# Side-chain swaps in a minibinder against a streptococcal XRE family protein

One lysine stands out at this site, offering both a hydrocarbon stem beside a hydrophobic patch and a charged tip for a salt bridge. It belongs to the target, a putative XRE family transcriptional regulator from Streptococcus.

Target sequence: MALDQFVAERIQTLRKDFHLTQEQLAEAAGLDVSSIAKIERGERSNIKVNTLEKIVDAFGLSMSTFFQQHVHDKDENASNDLSFEKFQKTLLRLSPEKRKEYLKLFEAIVNVESMQY

Starting binder, 93 residues: GKEELRRRLEEIFDMVGAAFADKTMPAAEKIREQFRIMRRLAALGPALQRYSRDPEINRLFGAVIFNITLLIERIDRVRRAEDRRTGRGPGSR

Structure prediction before any mutation:
């Protein structure tokens, strides 16, 4: 598989695994939606390293992890760890009041022992 | 069961996506939707714990958290754009 085809297919697979639209991924990567669409269709044979880095960073991956062949769309542990890390970073940028509101709701979702005993 | 939980999580993806994409919805309304979404997800807590070892449910839950995180970021961007348009930034009079 050619490198540009691998990159296009990997990006689309990861995006679909996170249930993201192309617009959501583009916003997370700081790119135009048309750039994501063209990359996924294989219409960009010379993707700049900086552009690819932005997309890979949007998924919370390293470039090395992105290119590993056996890291696939069904690696639930890696996906969960990255999702929670991104959530935590985002909350730290909010006001303390808003951060506390989100954390209380999140704790109710994930912590059985603290759920209303 | 598991099929019902999957269906409820898919509904949450739809709600997040709609709130994210709606260009007519102001930040205050997106915030209300965000908390409505979070409360619905919290109501699924017992089911999420029941299936906490299930690989598919774990993947879907992580994806929901990622989607919610992007909506939080979108709300912040919309709010900042509204503040610039009205002159209501931090410390505005």
């Amino acid at each position: 598989m050619a490198l540009d085809q691998f990159v296009a297919e990997r990006i689309q697979t990861l995006r679909k695994d996170f249930h993201l639209t192309q617009e959501q991924l583009a916003e997370a990567a700081g790119l135009d939606v048309s750039s994501i669409a063209k990359i996924e269709r294989g219409e960009r044979s010379n993707i700049k390293v900086n552009t690819l880095e932005k997309i890979v960073d949007a998924f919370g991956l390293s470039m090395s992890t992105f290119f590993q062949q056996h890291v696939h769309d069904k690696d639930e542990n890696a996906s969960n760890d990255l999702s929670f890390e991104k959530f935590q970073k985002t909350l730290l940028r909010l006001s303390p009041e808003k951060r506390k509101e989100y954390l209380k709701l999140f704790e109710a979702i994930v912590n059985v022992e603290s759920m209303q005993y | 069961g598991k099929e019902e939980l999957r269906r409820r999580l898919e509904e949450i993806f739809d709600m997040v996506g709609a709130a994210f994409a709606d260009k007519t919805m102001p930040a205050a309304e997106k915030i209300r939707e965000q908390f409505r979404i979070m409360r619905r997800l919290a109501a699924l807590g017992p089911a999420l714990q029941r299936y906490s070892r299930d690989p598919e449910i774990n993947r879907l839950f992580g994806a929901v958290i990622f989607n919610i995180t992007l909506l939080i970021e979108r709300i912040d961007r919309v709010r900042r754009a509204e503040d610039r348009r009205t002159g209501r930034g931090p410390g505005s009079r």

All structures and outcomes here came from computer predictions, and none was measured. Each candidate carried one or two swaps in the binder and was compared with the baseline, the best design up to that point.

## Pro46 to Trp, Arg77 to His

Tryptophan in place of Pro46, with histidine in place of Arg77, was predicted to impair binding. Pro46 had no steady partner, while Arg77 formed a salt bridge with target Glu27. Shorter, mostly neutral histidine probably could not keep that bridge, but the candidate could not be placed reliably.

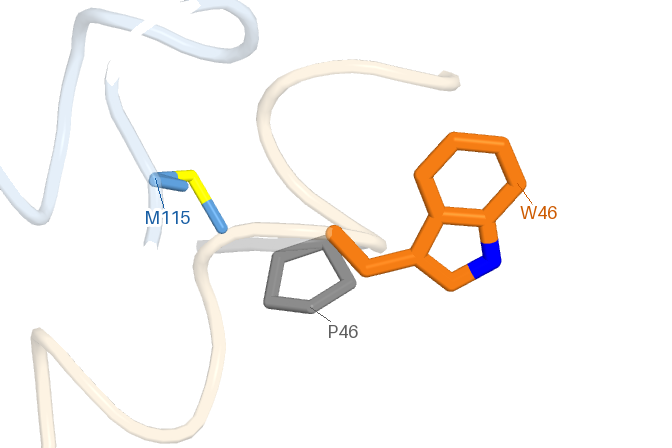
Tryptophan (orange) in place of Pro46 (gray), overlaid on the baseline pose near target Met115 (blue). Each close-up shows one of several predicted models, with close polar atoms joined by dashes; only those that persist from model to model count as bonds in the text.

## Glu10 to Asp, Pro46 to Gln

Aspartate in place of Glu10 and glutamine in place of Pro46 were together expected to reduce affinity. Glu10 had only grazed target His19, and the new binding mode was uncertain, so contacts did not explain the loss.

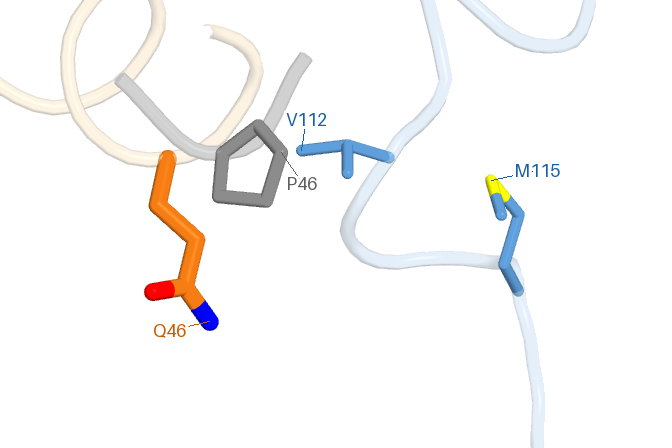
Glutamine in place of Pro46, with target Val112 and Met115.

## Phe35 to Leu

Leucine in place of Phe35 left predicted binding about the same, and the baseline stayed. The ring had rested against target Glu101, Tyr102 and Leu105. Leucine retained only the last, suggesting that a smaller hydrophobic contact sufficed.

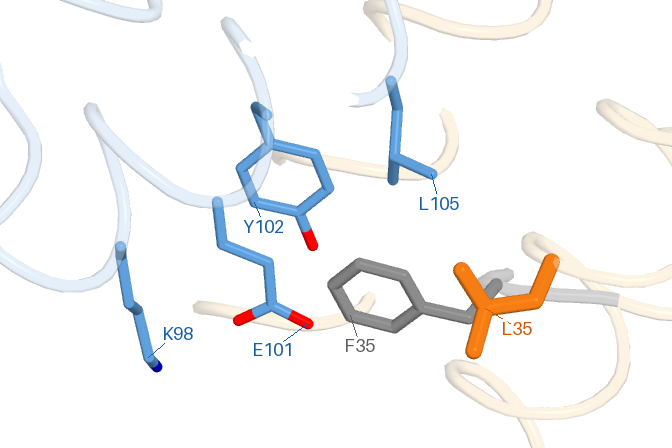
Leucine in place of Phe35, with target Glu101, Tyr102 and Leu105.

## Phe35 to Glu, Phe66 to Asp

Glutamate in place of Phe35, paired with aspartate in place of Phe66, was predicted to impair binding. Phe66 had nestled among target Phe18, Leu20, Ser83 and Lys86. No dependable complex emerged, plausibly because burying acids against hydrophobic surfaces strips them of water without compensation.

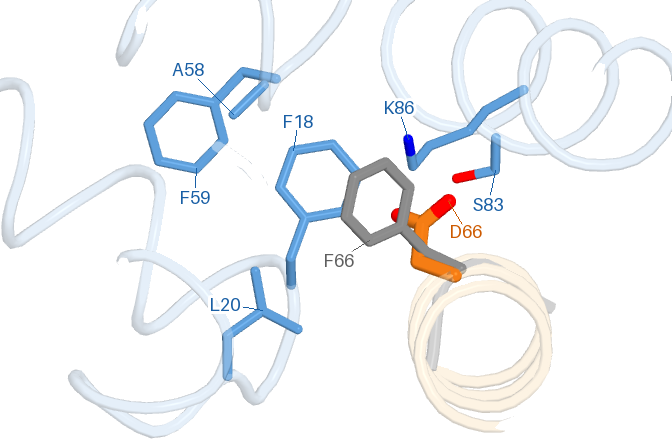
Aspartate in place of Phe66, overlaid on the baseline pose near target Phe18, Leu20 and Lys86.

## Phe35 to Gly

With glycine in place of Phe35, expected affinity fell. The binder's placement became uncertain. Unlike leucine, glycine offers no side chain to target Leu105, and it may also have loosened the second helix.

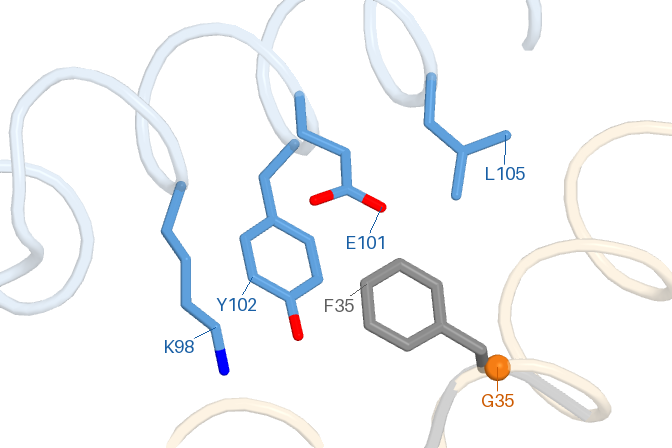
Glycine in place of Phe35, with target Tyr102 and Leu105.

## Ile31 to Glu, Phe66 to Met

Glutamate in place of Ile31 and methionine in place of Phe66 were expected to enhance affinity greatly. Ile31 had merely brushed target Lys98, whereas Glu31 lay against it and formed a salt bridge. Flexible Met66 kept the ring's partners and also reached target Phe59. Either swap could have driven the gain, and both entered the baseline.

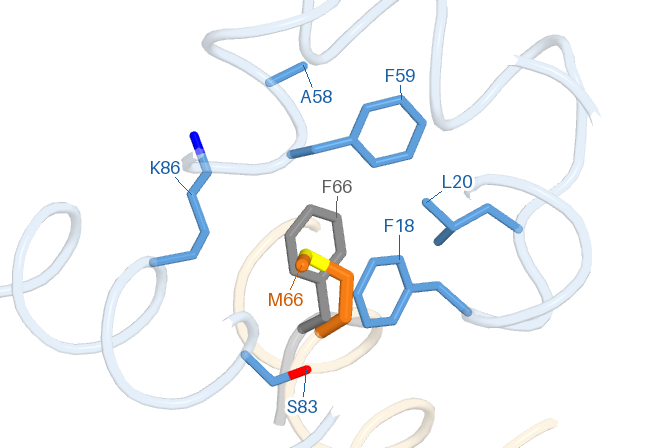
Methionine in place of Phe66, with target Phe18, Leu20 and Phe59.

## Phe13 to His, Met66 to Trp

Histidine in place of Phe13, with tryptophan in place of Met66, was predicted to impair binding severely. Phe13 had leaned on target His19. Tryptophan may have been too bulky for methionine's niche, but without a trustworthy structure or separate swaps, the cause stayed open.

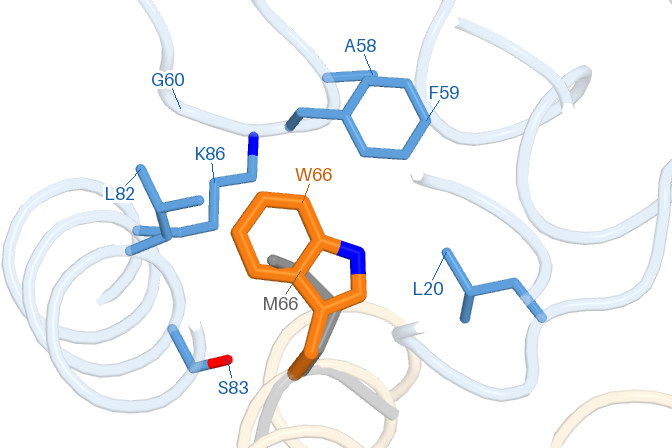
Tryptophan in place of Met66, overlaid on the baseline pose near target Leu20, Phe59 and Lys86.

## Ala63 to Arg

Arginine in place of Ala63 was expected to reduce affinity sharply. It kept alanine's contacts with target Phe18 and His19, adding hydrogen bonds to that histidine and the target's Asp17 backbone. However, binder Ala42, Ile72 and Asp76 each lost packing, so accommodating the long side chain may have shifted the wider interface.

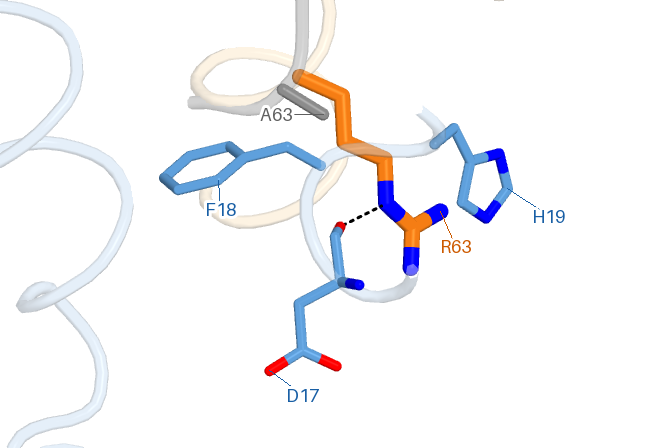
Arginine in place of Ala63, with target Asp17, Phe18 and His19.

## Arg59 to Ser

Serine in place of Arg59 made little difference to predicted affinity and was not retained. Arginine had only skimmed target Ser79 and serine found no steady partner, so little seemed at stake.

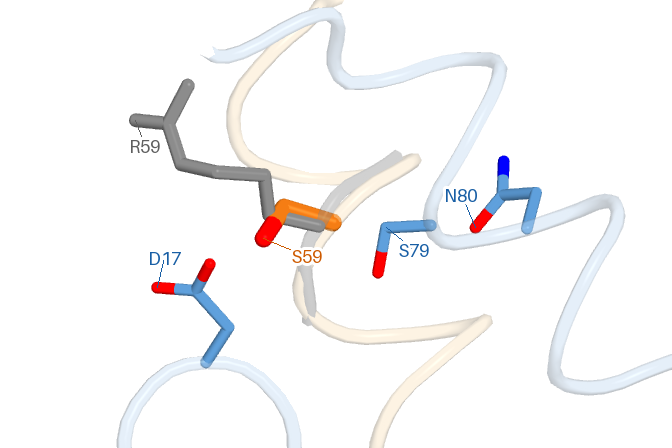
Serine in place of Arg59, with target Asp17, Ser79 and Asn80.

## Phe20 to Leu

Leucine in place of Phe20 was predicted to impair binding greatly. The ring had covered target Gln24 and Glu27, while leucine hardly reached the former. Binder Asn67 also lost its hydrogen bond to that glutamine, suggesting that a broad ring supported neighboring contacts.

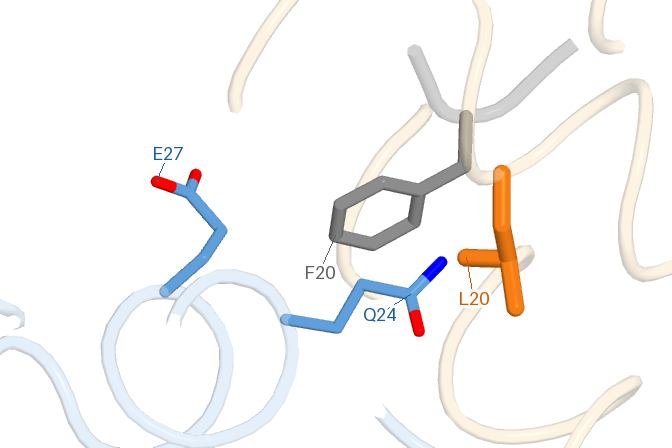
Leucine in place of Phe20, with target Gln24 and Glu27.

## Gly17 to Lys

Lysine in place of Gly17 was predicted to improve binding and joined the baseline. Glycine had no steady partner, whereas lysine lightly touched target His19 and Gln24. Binder Lys23 also gained a salt bridge with target Glu23. Lysine's greater helix propensity may have contributed.

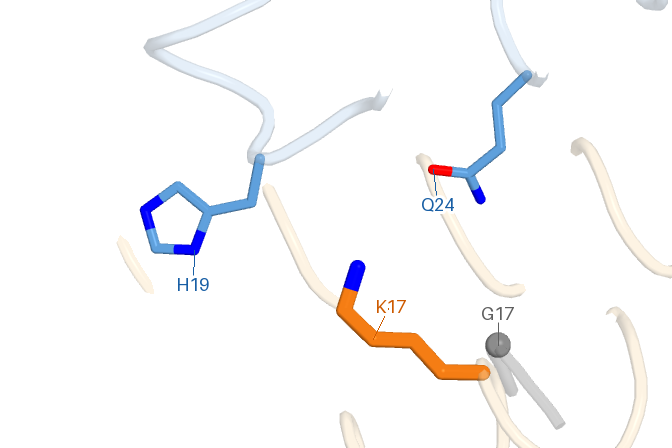
Lysine in place of Gly17, with target His19 and Gln24.

## Thr69 to Val

Valine in place of Thr69 was expected to reduce affinity. Both similarly shaped residues sat against target Lys86, Phe87 and Thr90, so contacts left the result unexplained. Threonine's hydroxyl may better suit these partly polar surroundings.

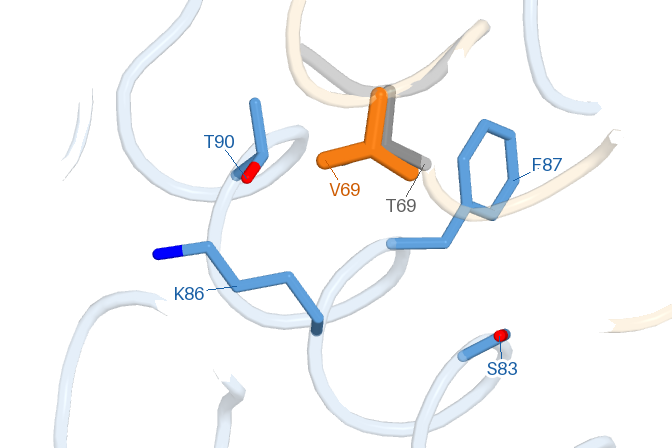
Valine in place of Thr69, with target Lys86, Phe87 and Thr90.

## Phe20 to Trp

With tryptophan in place of Phe20, predicted binding improved, and the swap was carried forward. In the baseline, phenylalanine only brushed target Gln24 and Glu27. The larger ring lay against both and against target Glu23, fitting the inference from leucine that this position needed breadth.

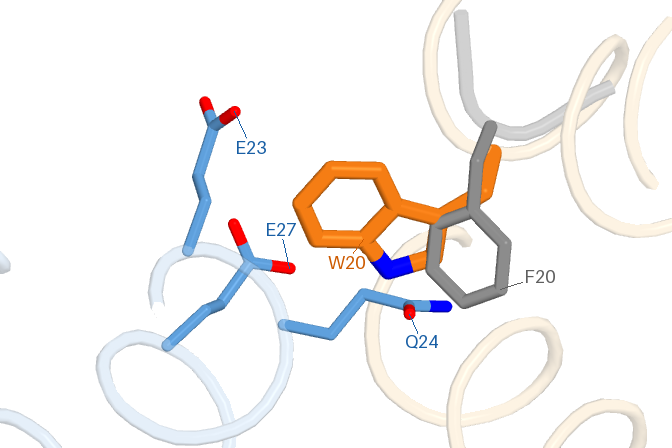
Tryptophan in place of Phe20, with target Glu23, Gln24 and Glu27.

## Phe13 to Leu, Gln34 to Ala

Leucine in place of Phe13 and alanine in place of Gln34 were expected to enhance affinity, and both were kept. Leucine preserved the contact with target His19, while alanine largely gave up glutamine's contact with target Tyr102. Binder Met38 gained packing against target Phe106. Smaller side chains perhaps let the helices settle, though neither swap was tested alone.

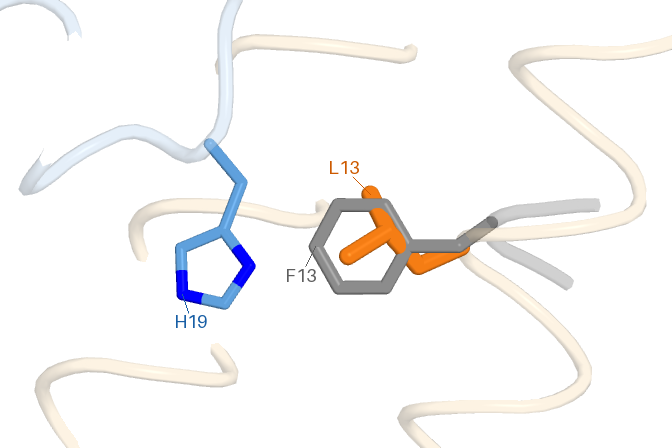
Leucine in place of Phe13, with target His19.

## Met66 to Val

Valine in place of Met66 was predicted to impair binding. It still met target Phe18, Leu20 and Ser83 but lost target Phe59 and Lys86, suggesting that methionine's reach mattered beyond hydrophobicity alone.

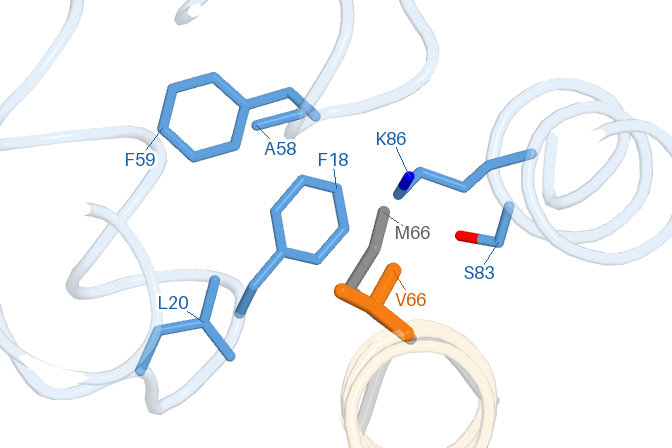
Valine in place of Met66, with target Phe18, Phe59 and Lys86.

## Asn67 to Ile

Isoleucine in place of Asn67 brought a large drop in expected affinity. Asparagine had hydrogen-bonded to the target's Phe18 backbone and to target Gln24. Isoleucine's side chain cannot form such bonds, and its contact with target Leu20 apparently did not compensate.

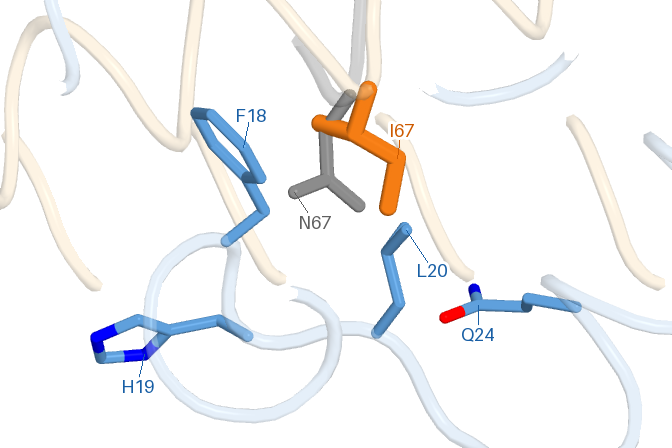
Isoleucine in place of Asn67, with target Phe18, Leu20 and Gln24.

## Gly62 to Ala

Alanine in place of Gly62 left predicted binding essentially unchanged, so glycine stayed. The backbone hydrogen bond to target Asn80 survived, and the added methyl touched target Ser79 and Asn80 without evident benefit.

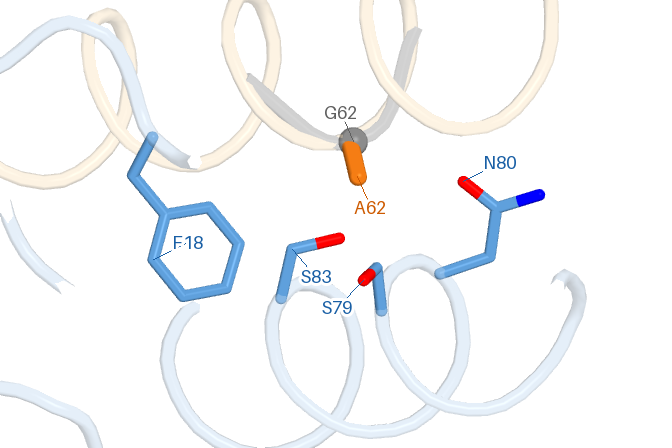
Alanine in place of Gly62, with target Ser79 and Asn80.

## Lys17 to Asp, Ile72 to Val

Aspartate in place of Lys17, with valine in place of Ile72, was expected to reduce affinity. Lys17 by now hydrogen-bonded to the target's His19 backbone and to target Gln24, and aspartate kept only the latter bond. Valine retained target Leu94 and Tyr102 but traded target Phe87 for Thr90. Either loss could have mattered.

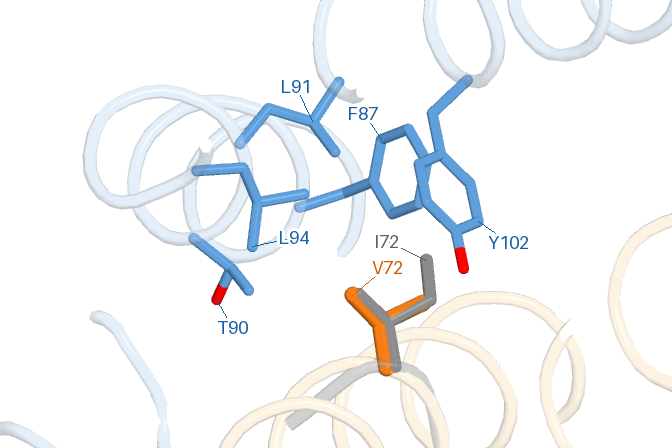
Valine in place of Ile72, with target Phe87, Thr90, Leu94 and Tyr102.

## What this target wants from a binder

The best design combined Leu13, Lys17, Trp20, Glu31, Ala34 and Met66, and was predicted to bind far better than the start.

Final sequence: GKEELRRRLEEILDMVKAAWADKTMPAAEKEREAFRIMRRLAALGPALQRYSRDPEINRLFGAVIMNITLLIERIDRVRRAEDRRTGRGPGSR

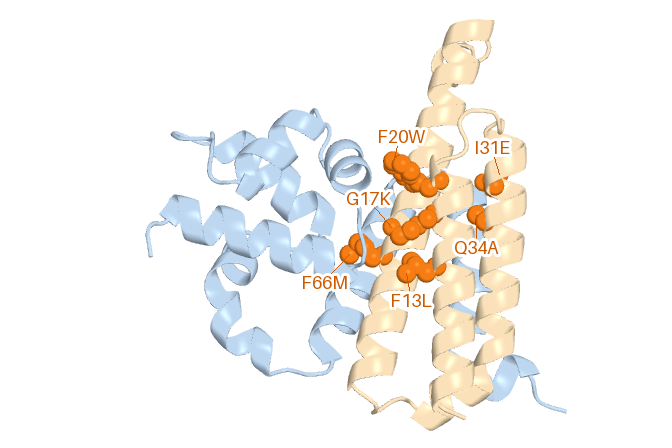
The final complex, with the target pale blue, the binder pale orange and side chains that differ from the start as orange spheres.

The binder's third helix carried much of the interface. There the predictions favored a small residue at 63, flexible methionine at 66, hydrogen-bonding asparagine at 67 and threonine at 69. Salt bridges flanked this core, joining binder Glu73 to target Lys86, and binder Arg74 and Arg77 to target Glu27.

On the binder's first helix, the predictions favored a broad aromatic ring at 20 and lysine at 17. On the second, they favored a hydrophobic side chain at 35. Glutamate at 31 and smaller residues at 13 and 34 had support only from paired swaps.

The predictions argued most strongly against leucine at 20, arginine at 63 and isoleucine at 67, and also against glycine at 35 and valine at 66 or 69. Acids on the hydrophobic patches and tryptophan at 66 were disfavored too, though only tested in pairs.